Designing a minibinder against Methanobrevibacter chorismate lyase

A phenylalanine on an exposed β-strand is the landmark of this site on chorismate lyase from Methanobrevibacter. Beside it lies a hydrophobic patch, with charged residues around the rim. Our binder has 66 residues, arranged as a long N-terminal loop and two helices. All structures and changes in binding described here are computed, and none has been measured.

Target sequence, possibly one domain of the enzyme: MDLKGKNINEPTYEMVKTLENEYGIKLSAIQKILLSLSGPMTTPLDALYGRLKLFVLQQQIEKADKRATKLLDINEGDEVLVREVIVHKNGRPLAYAFSYIPKDRCSDEILNYLFDEKITTGLILSEFNIETQRHIKKISIEKPSPILEELFNTSEDMITREFTMSQHGTIRLFTKELFPLSYFREM

Starting binder: SKRNYKVKEVDGPDPGDSDLVIAVSQAFLDFVQAIVNIAQDGATPETLAAFDKAKARHESLLAELD

Predicted complex (target, then binder):
Amino acid sequence: MDLKGKNINEPTYEMVKTLENEYGIKLSAIQKILLSLSGPMTTPLDALYGRLKLFVLQQQIEKADKRATKLLDINEGDEVLVREVIVHKNGRPLAYAFSYIPKDRCSDEILNYLFDEKITTGLILSEFNIETQRHIKKISIEKPSPILEELFNTSEDMITREFTMSQHGTIRLFTKELFPLSYFREM
Amino acid sequence: SKRNYKVKEVDGPDPGDSDLVIAVSQAFLDFVQAIVNIAQDGATPETLAAFDKAKARHESLLAELD
């Protein structure tokens, strides 16, 4: 547990309880498991629904703005890979993810795999035997953007999780994952 | 600068996927591309017509899968 002024590694179950109380909702067992994961969300979703598929909406290198510099602990103007993906099963969207990857903290081999669009970002780190520590930064309920409304065919609120993955104190990845509040509620 | 949305599927069809599953997945990809085209190019008669068509095709094929 870090002191105030540093990132606090609050237990995820407390973050979930706070969210439930704040919004007056109850999350399902599956939703709580997905928010609590140390690994990729697709692993348990594959077990539940069979092998899922991925669309890459965009993947490009951009210069970091203020938001990216704060999230990644890099300098303004540093290069980041921006990646947006949709997880789906048989043409039904299940989740959306947005990622920043600092380019200078990414080997050429990993970049080549990303640009060949062969694996997910979380699987890349595991596939290259890169041991990372996940830090859940935020769990929240948010209104969908117009793109997300059309993609999921709903205007309902989205459950979101934001996290970083670090290696030896160096942030290698920021990800925001989301899905509609009504998803994953039945067992 | 503006983000350039080119929707691509990471892997191809799985062994054992039916023709209908493949068609639904392609219709969903086309639908997603139509959504992001509106975001990039604006809501023009052309982008809105493409969106309406892609949405209807995706919904129709999903109904067949069910």

The binder's loop runs along the target's strand, making backbone hydrogen bonds with Leu54, Val56 and Leu57. The binder's first helix covers the landmark, Phe55, and reaches Ile147, Glu150 and Leu151 on a target helix. Each mutant is compared with the parent sequence, the best design so far. Mutations are always in the binder, and the residues they contact are the target's.

We begin with Asp14Pro in the loop, where the aspartate packs on Arg51 and forms salt bridges with Arg51 and Lys53. The predicted affinity declines from that of the parent sequence. Proline merely rests against Lys53, so the loss of a negative charge beside this basic pair is the likely cause.

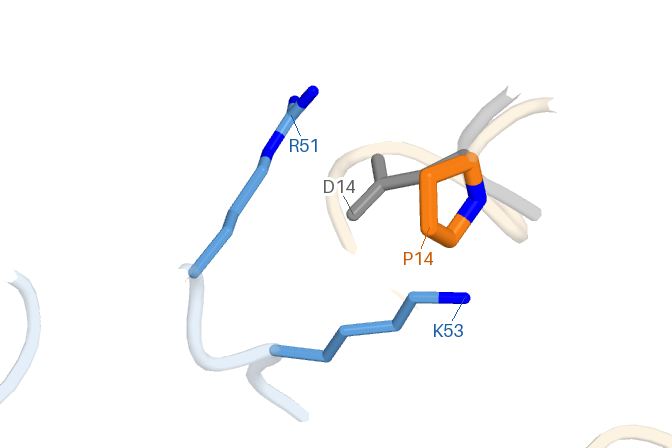
Asp14Pro with target Arg51 and Lys53; in the close-ups, the old side chain is gray, the new one orange and the target's residues blue. Dashes in these pictures mark polar contacts in a single prediction; the text follows the consensus of the predictions, so the two can differ.

Leu29Ala changes a residue of the first helix that lies against Phe55. This mutant is expected to bind more weakly than the parent sequence. Alanine still touches Phe55, but a methyl group probably covers less of the ring. Farther away, the binder's Arg3 lets go of Gln58 and Glu62.

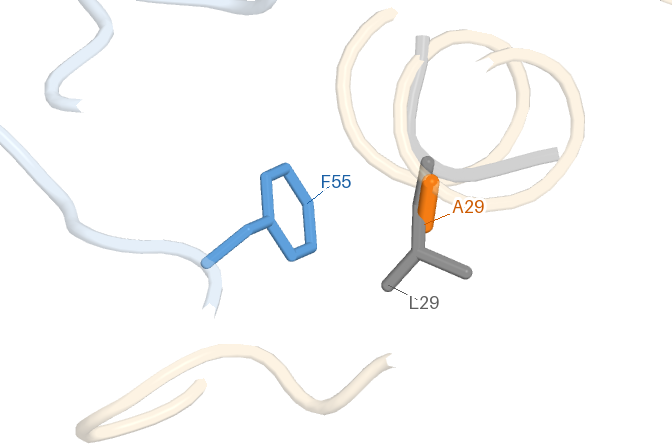
Leu29Ala with target Phe55.

Glu9Met replaces a loop glutamate that also packs on Phe55. The binder with this mutation is modelled as comparable to the parent sequence, which we keep. Methionine touches the same ring, suggesting that the hydrocarbon stem of either side chain can do the job.

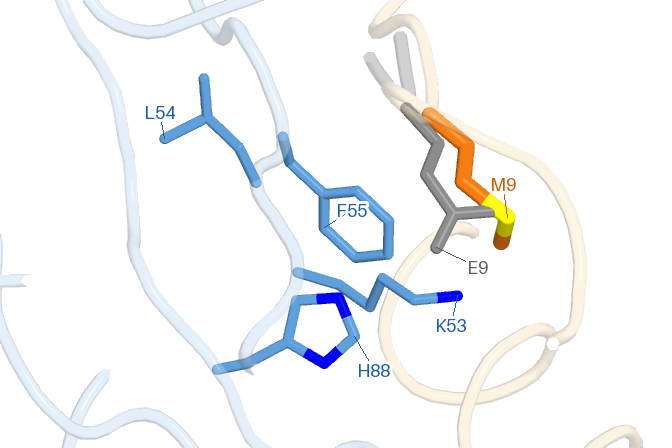
Glu9Met with target Lys53, Leu54, Phe55 and His88.

Lys8Arg alters a loop residue whose backbone pairs with Val56 and whose side chain touches Glu117. Predicted affinity improves, and this mutant becomes the parent sequence. Arginine keeps those contacts, adds packing on Val56 and forms a salt bridge with Glu117. Its longer reach and broad guanidinium group plausibly make the carboxylate easier to engage.

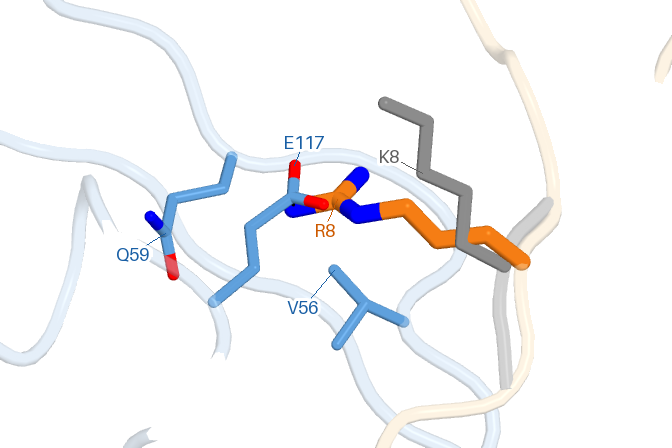
Lys8Arg with target Val56, Gln59 and Glu117.

Arg3Lys lies near the N-terminus, where arginine packs on Gln58, Glu62 and Phe98 and forms a salt bridge with Glu62. We expect weaker binding than from the parent sequence. Lysine finds no lasting contact, and the binder's Asn4 and Tyr5 lose their hydrogen bonds to Gln60 and Glu84. Positive charge alone seems insufficient to hold this end down.

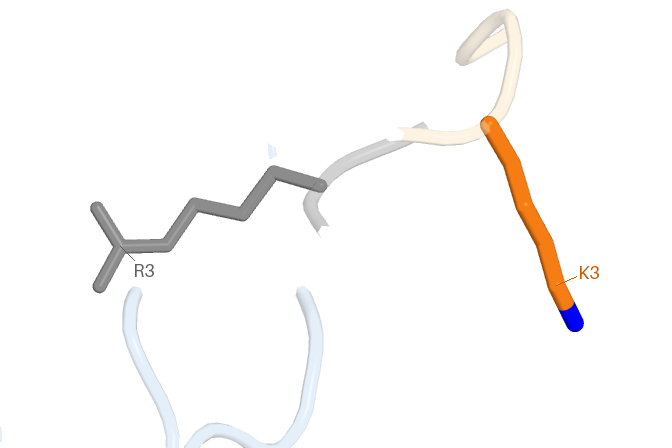
Arg3Lys, with the old binder laid onto the new pose and no target residue close enough to be drawn.

Asp11Asn removes the charge from a loop residue that forms a salt bridge with Arg51. The mutant is a predicted match for the parent sequence and is not carried forward. Asparagine only grazes Arg51 and Lys118, while the binder's Val10 gains contact with Lys118. The bridge may be dispensable because the binder's Asp14 still pairs with Arg51.

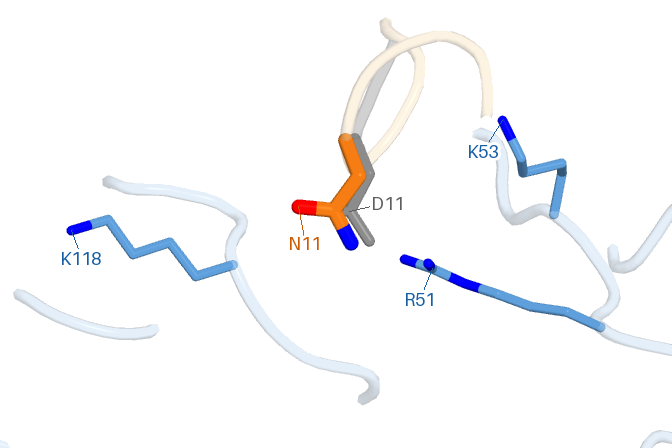
Asp11Asn with target Arg51, Lys53 and Lys118.

Lys6Tyr changes a loop residue that meets the target through backbone hydrogen bonding with Leu57. Computed affinity falls below that of the parent sequence. The backbone pairing survives and the ring finds no partner, while the binder's Asn4 loses its bond to Gln60. These contacts offer no clear explanation.

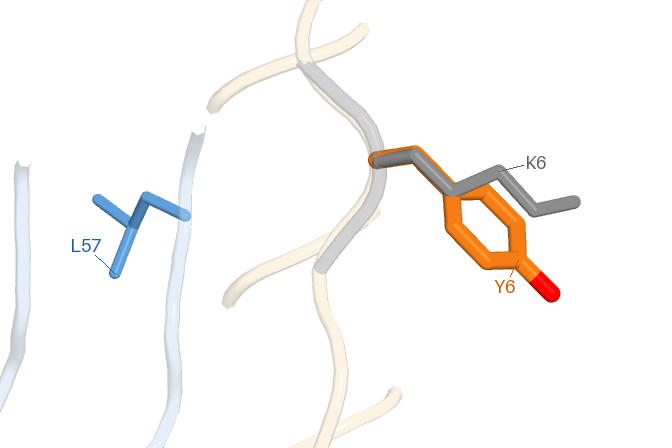
Lys6Tyr with target Leu57.

Val7Tyr follows in the loop, at a valine that nestles against Phe55 and Leu57. Binding is predicted to be far weaker than for the parent sequence. Tyrosine touches only Leu57, and the binder's Tyr5 loses Leu57, Gln58 and its hydrogen bond to Glu84. The ring is probably too large for this space and displaces the neighboring chain.

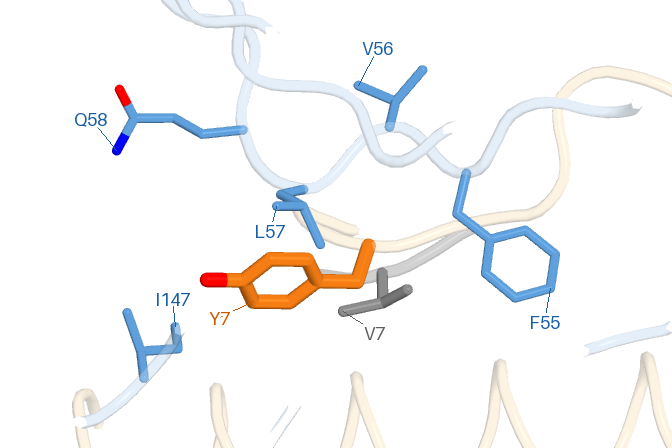
Val7Tyr with target Phe55, Val56, Leu57, Gln58 and Ile147.

Arg8Glu reverses the charge of the residue that packs on Val56 and bridges to Glu117. The resulting binder is modelled as weaker than the parent sequence. Backbone pairing with Val56 remains, but two carboxylates now sit close together and presumably repel. The predicted order of arginine, then lysine, then glutamate fits a preference for a long, positive side chain.

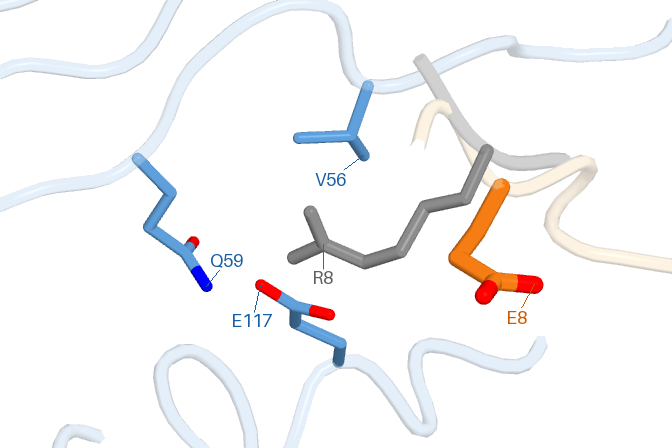
Arg8Glu with target Val56, Gln59 and Glu117.

Val24His is in the first helix, where valine just brushes Asn90 and Gly91. Predicted affinity drops far below that of the parent sequence. Histidine makes equally faint contact, while the binder's distant Arg3 and Asn4 lose interactions. The local contacts do not account for so large an effect, though a bulky, polar ring might disturb how the helix sits.

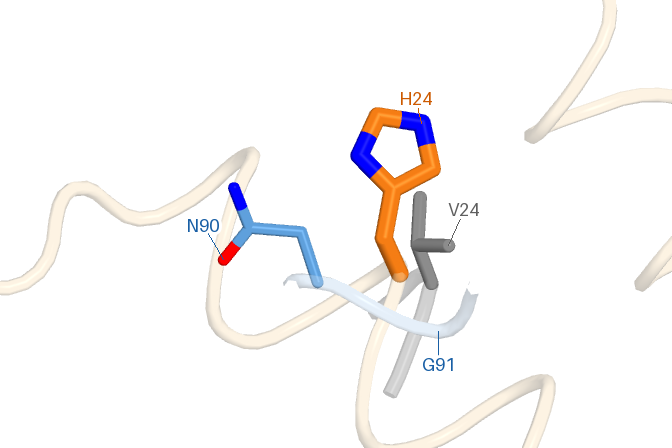
Val24His with target Asn90 and Gly91.

Val10Thr swaps a methyl for a hydroxyl in a loop residue that packs on Leu54 and pairs with its backbone. The mutant is expected to bind less well than the parent sequence. Threonine keeps both interactions, adds a hydrogen bond to the Leu54 backbone and touches Glu117 and Lys118. Stripping water from the hydroxyl may cost more than these additions repay.

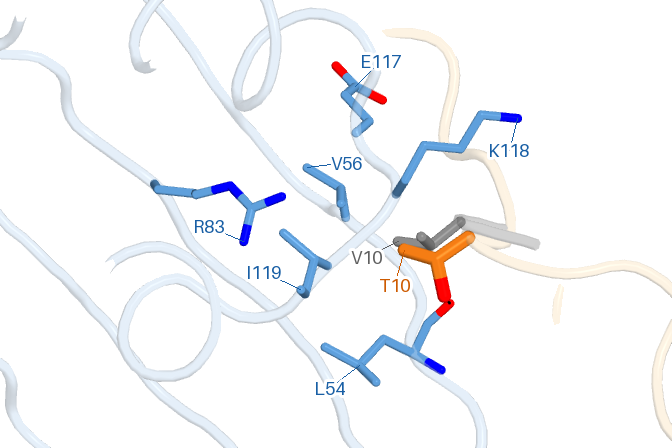
Val10Thr with target Leu54, Val56, Arg83, Glu117, Lys118 and Ile119.

Val24Asn returns to the valine that lightly touches Asn90 and Gly91. This binder is a weaker candidate than the parent sequence in the predictions. Asparagine also stays at the margin of the target, and the same N-terminal contacts disappear as with histidine. Both replacements are polar and the larger fares worse, so a small nonpolar residue may be needed, perhaps for the binder's own packing.

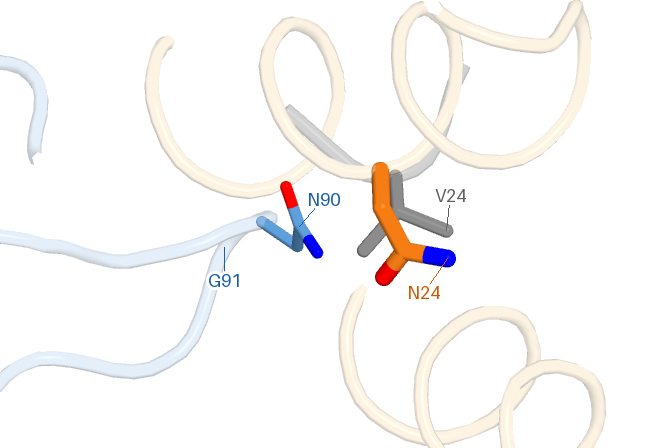
Val24Asn with target Asn90 and Gly91.

Phe28Val replaces a ring in the first helix that contacts Phe55, Ile86, His88, Gly91, Pro93 and Leu151. Computed affinity declines steeply from that of the parent sequence. Valine reaches only Phe55 and Gly91, and the binder's Val21, Val32 and Ile35 also lose contacts. The ring evidently fills a largely hydrophobic hollow and helps seat the whole helix.

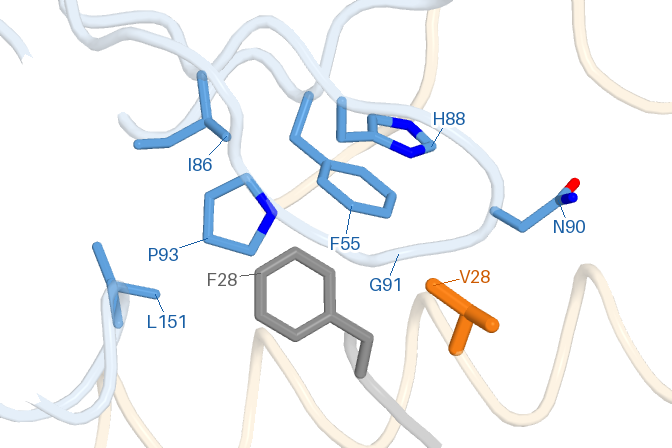
Phe28Val with target Phe55, Ile86, His88, Asn90, Gly91, Pro93 and Leu151.

His58Tyr is in the second helix, where histidine hydrogen bonds to the backbone of Gly91. We expect weaker binding than from the parent sequence. Tyrosine makes that bond too, but the binder's Arg3 and Asn4 lose contacts. The longer side chain may preserve the bond only by shifting the binder.

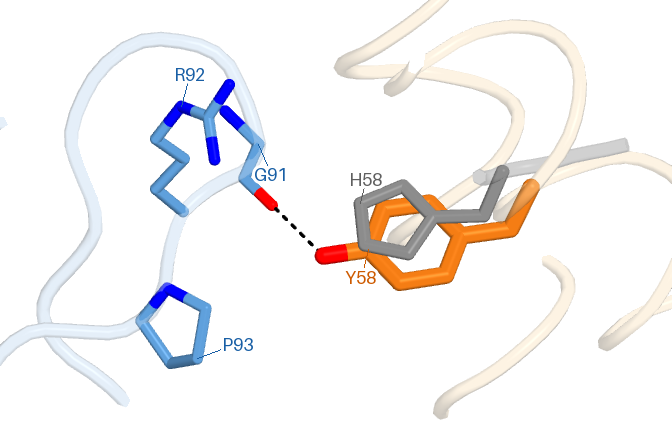
His58Tyr with target Gly91, Arg92 and Pro93.

Val36Phe enlarges a residue of the first helix that scarcely reaches Leu57. This binder is predicted to be stronger and becomes the parent sequence. The ring packs on Leu57, Ile147 and Leu151, probably filling a hydrophobic gap between the target's strand and helix. Around it, the binder's Val32 and Ala39 give up contacts with Leu57 and Ile147, while its Phe31 gains Glu150 and its Arg3 bridges to Glu84.

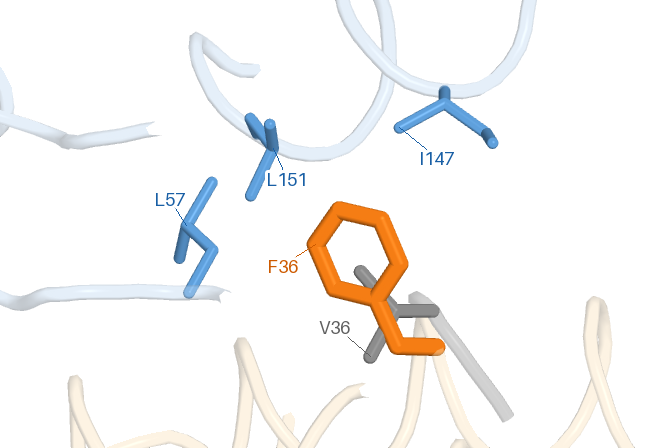
Val36Phe with target Leu57, Ile147 and Leu151.

Asp11Asn is now tested in this new background, where the aspartate still pairs with Arg51. Predicted affinity shows no real departure from the parent sequence, so aspartate stays. This time asparagine hydrogen bonds to the backbone of Lys118. The position seems to tolerate either polar residue.

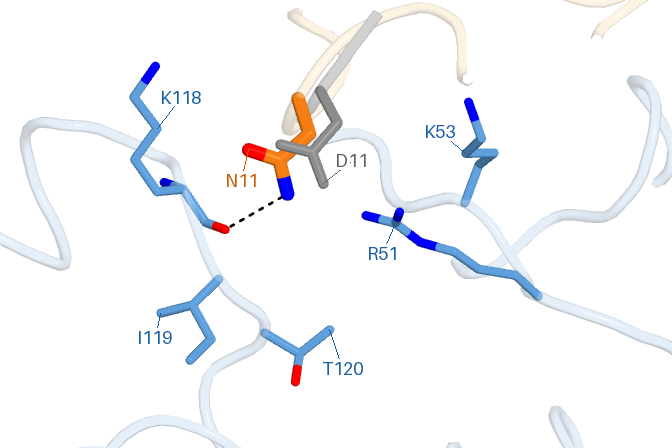
Asp11Asn with target Arg51, Lys53, Lys118, Ile119 and Thr120.

Phe31Gly removes a side chain of the first helix that lies against Glu150. The mutant is expected to bind far more weakly than the parent sequence. Glycine makes no steady contact, and the binder's Asn4 and Tyr5 lose their hydrogen bonds. Since the ring's contact with the target is modest, much of the damage may come from lost internal packing and glycine's tendency to destabilize helices.

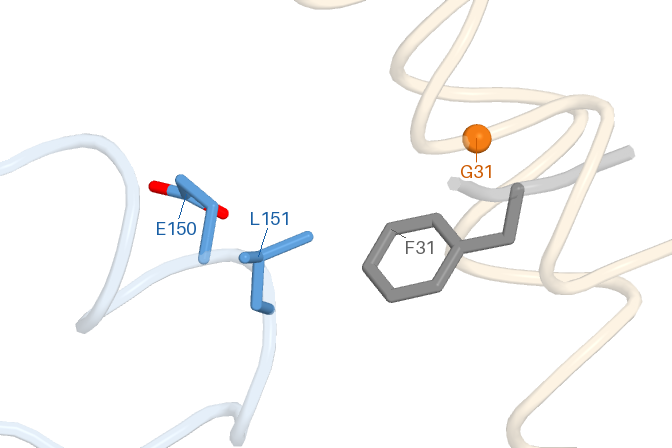
Phe31Gly with target Glu150 and Leu151.

The best design is therefore Lys8Arg/Val36Phe, with a confidently modelled interface and far better predicted binding than the starting binder.

Final binder: SKRNYKVREVDGPDPGDSDLVIAVSQAFLDFVQAIFNIAQDGATPETLAAFDKAKARHESLLAELD

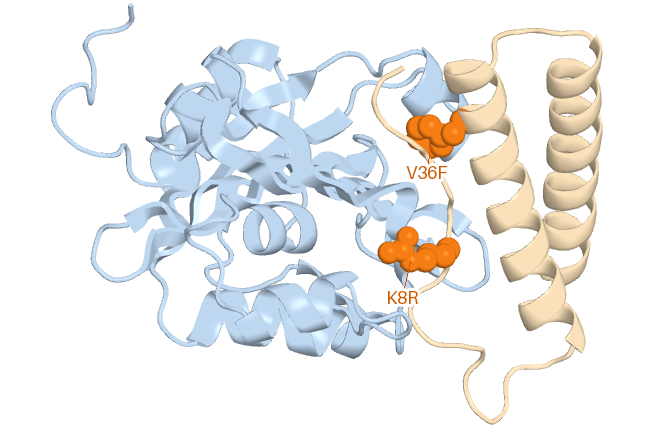
The whole final complex, with the target pale blue, the binder pale orange and the side chains that differ from the start as orange spheres.

What does this target want from a binder? The predictions favor a loop that pairs with the target's strand, together with a helix that covers the hydrophobic surface around the target's Phe55. On that helix, binder position 28 calls for a large ring, position 29 for the bulk of leucine, and position 36 for a phenylalanine reaching the target's Leu57, Ile147 and Leu151. Phenylalanine is also worth keeping at 31. Binder positions 7, 10 and 24 do best with compact, nonpolar valine.

At the rim, the predictions favor aspartate at binder position 14, facing the target's Arg51 and Lys53, and arginine at 3, facing its Glu62 and Glu84. Arginine is also preferred at 8, although its bridge to the target's Glu117 is absent from the final model, so that explanation remains tentative. Binder positions 9 and 11 accept the replacements tried, while lysine at 6 and histidine at 58 both outdo tyrosine. The changes to avoid are shrinking the helix's large hydrophobic residues, making the valines at 7, 10 and 24 polar or bulky, and placing an acid beside the target's Glu117.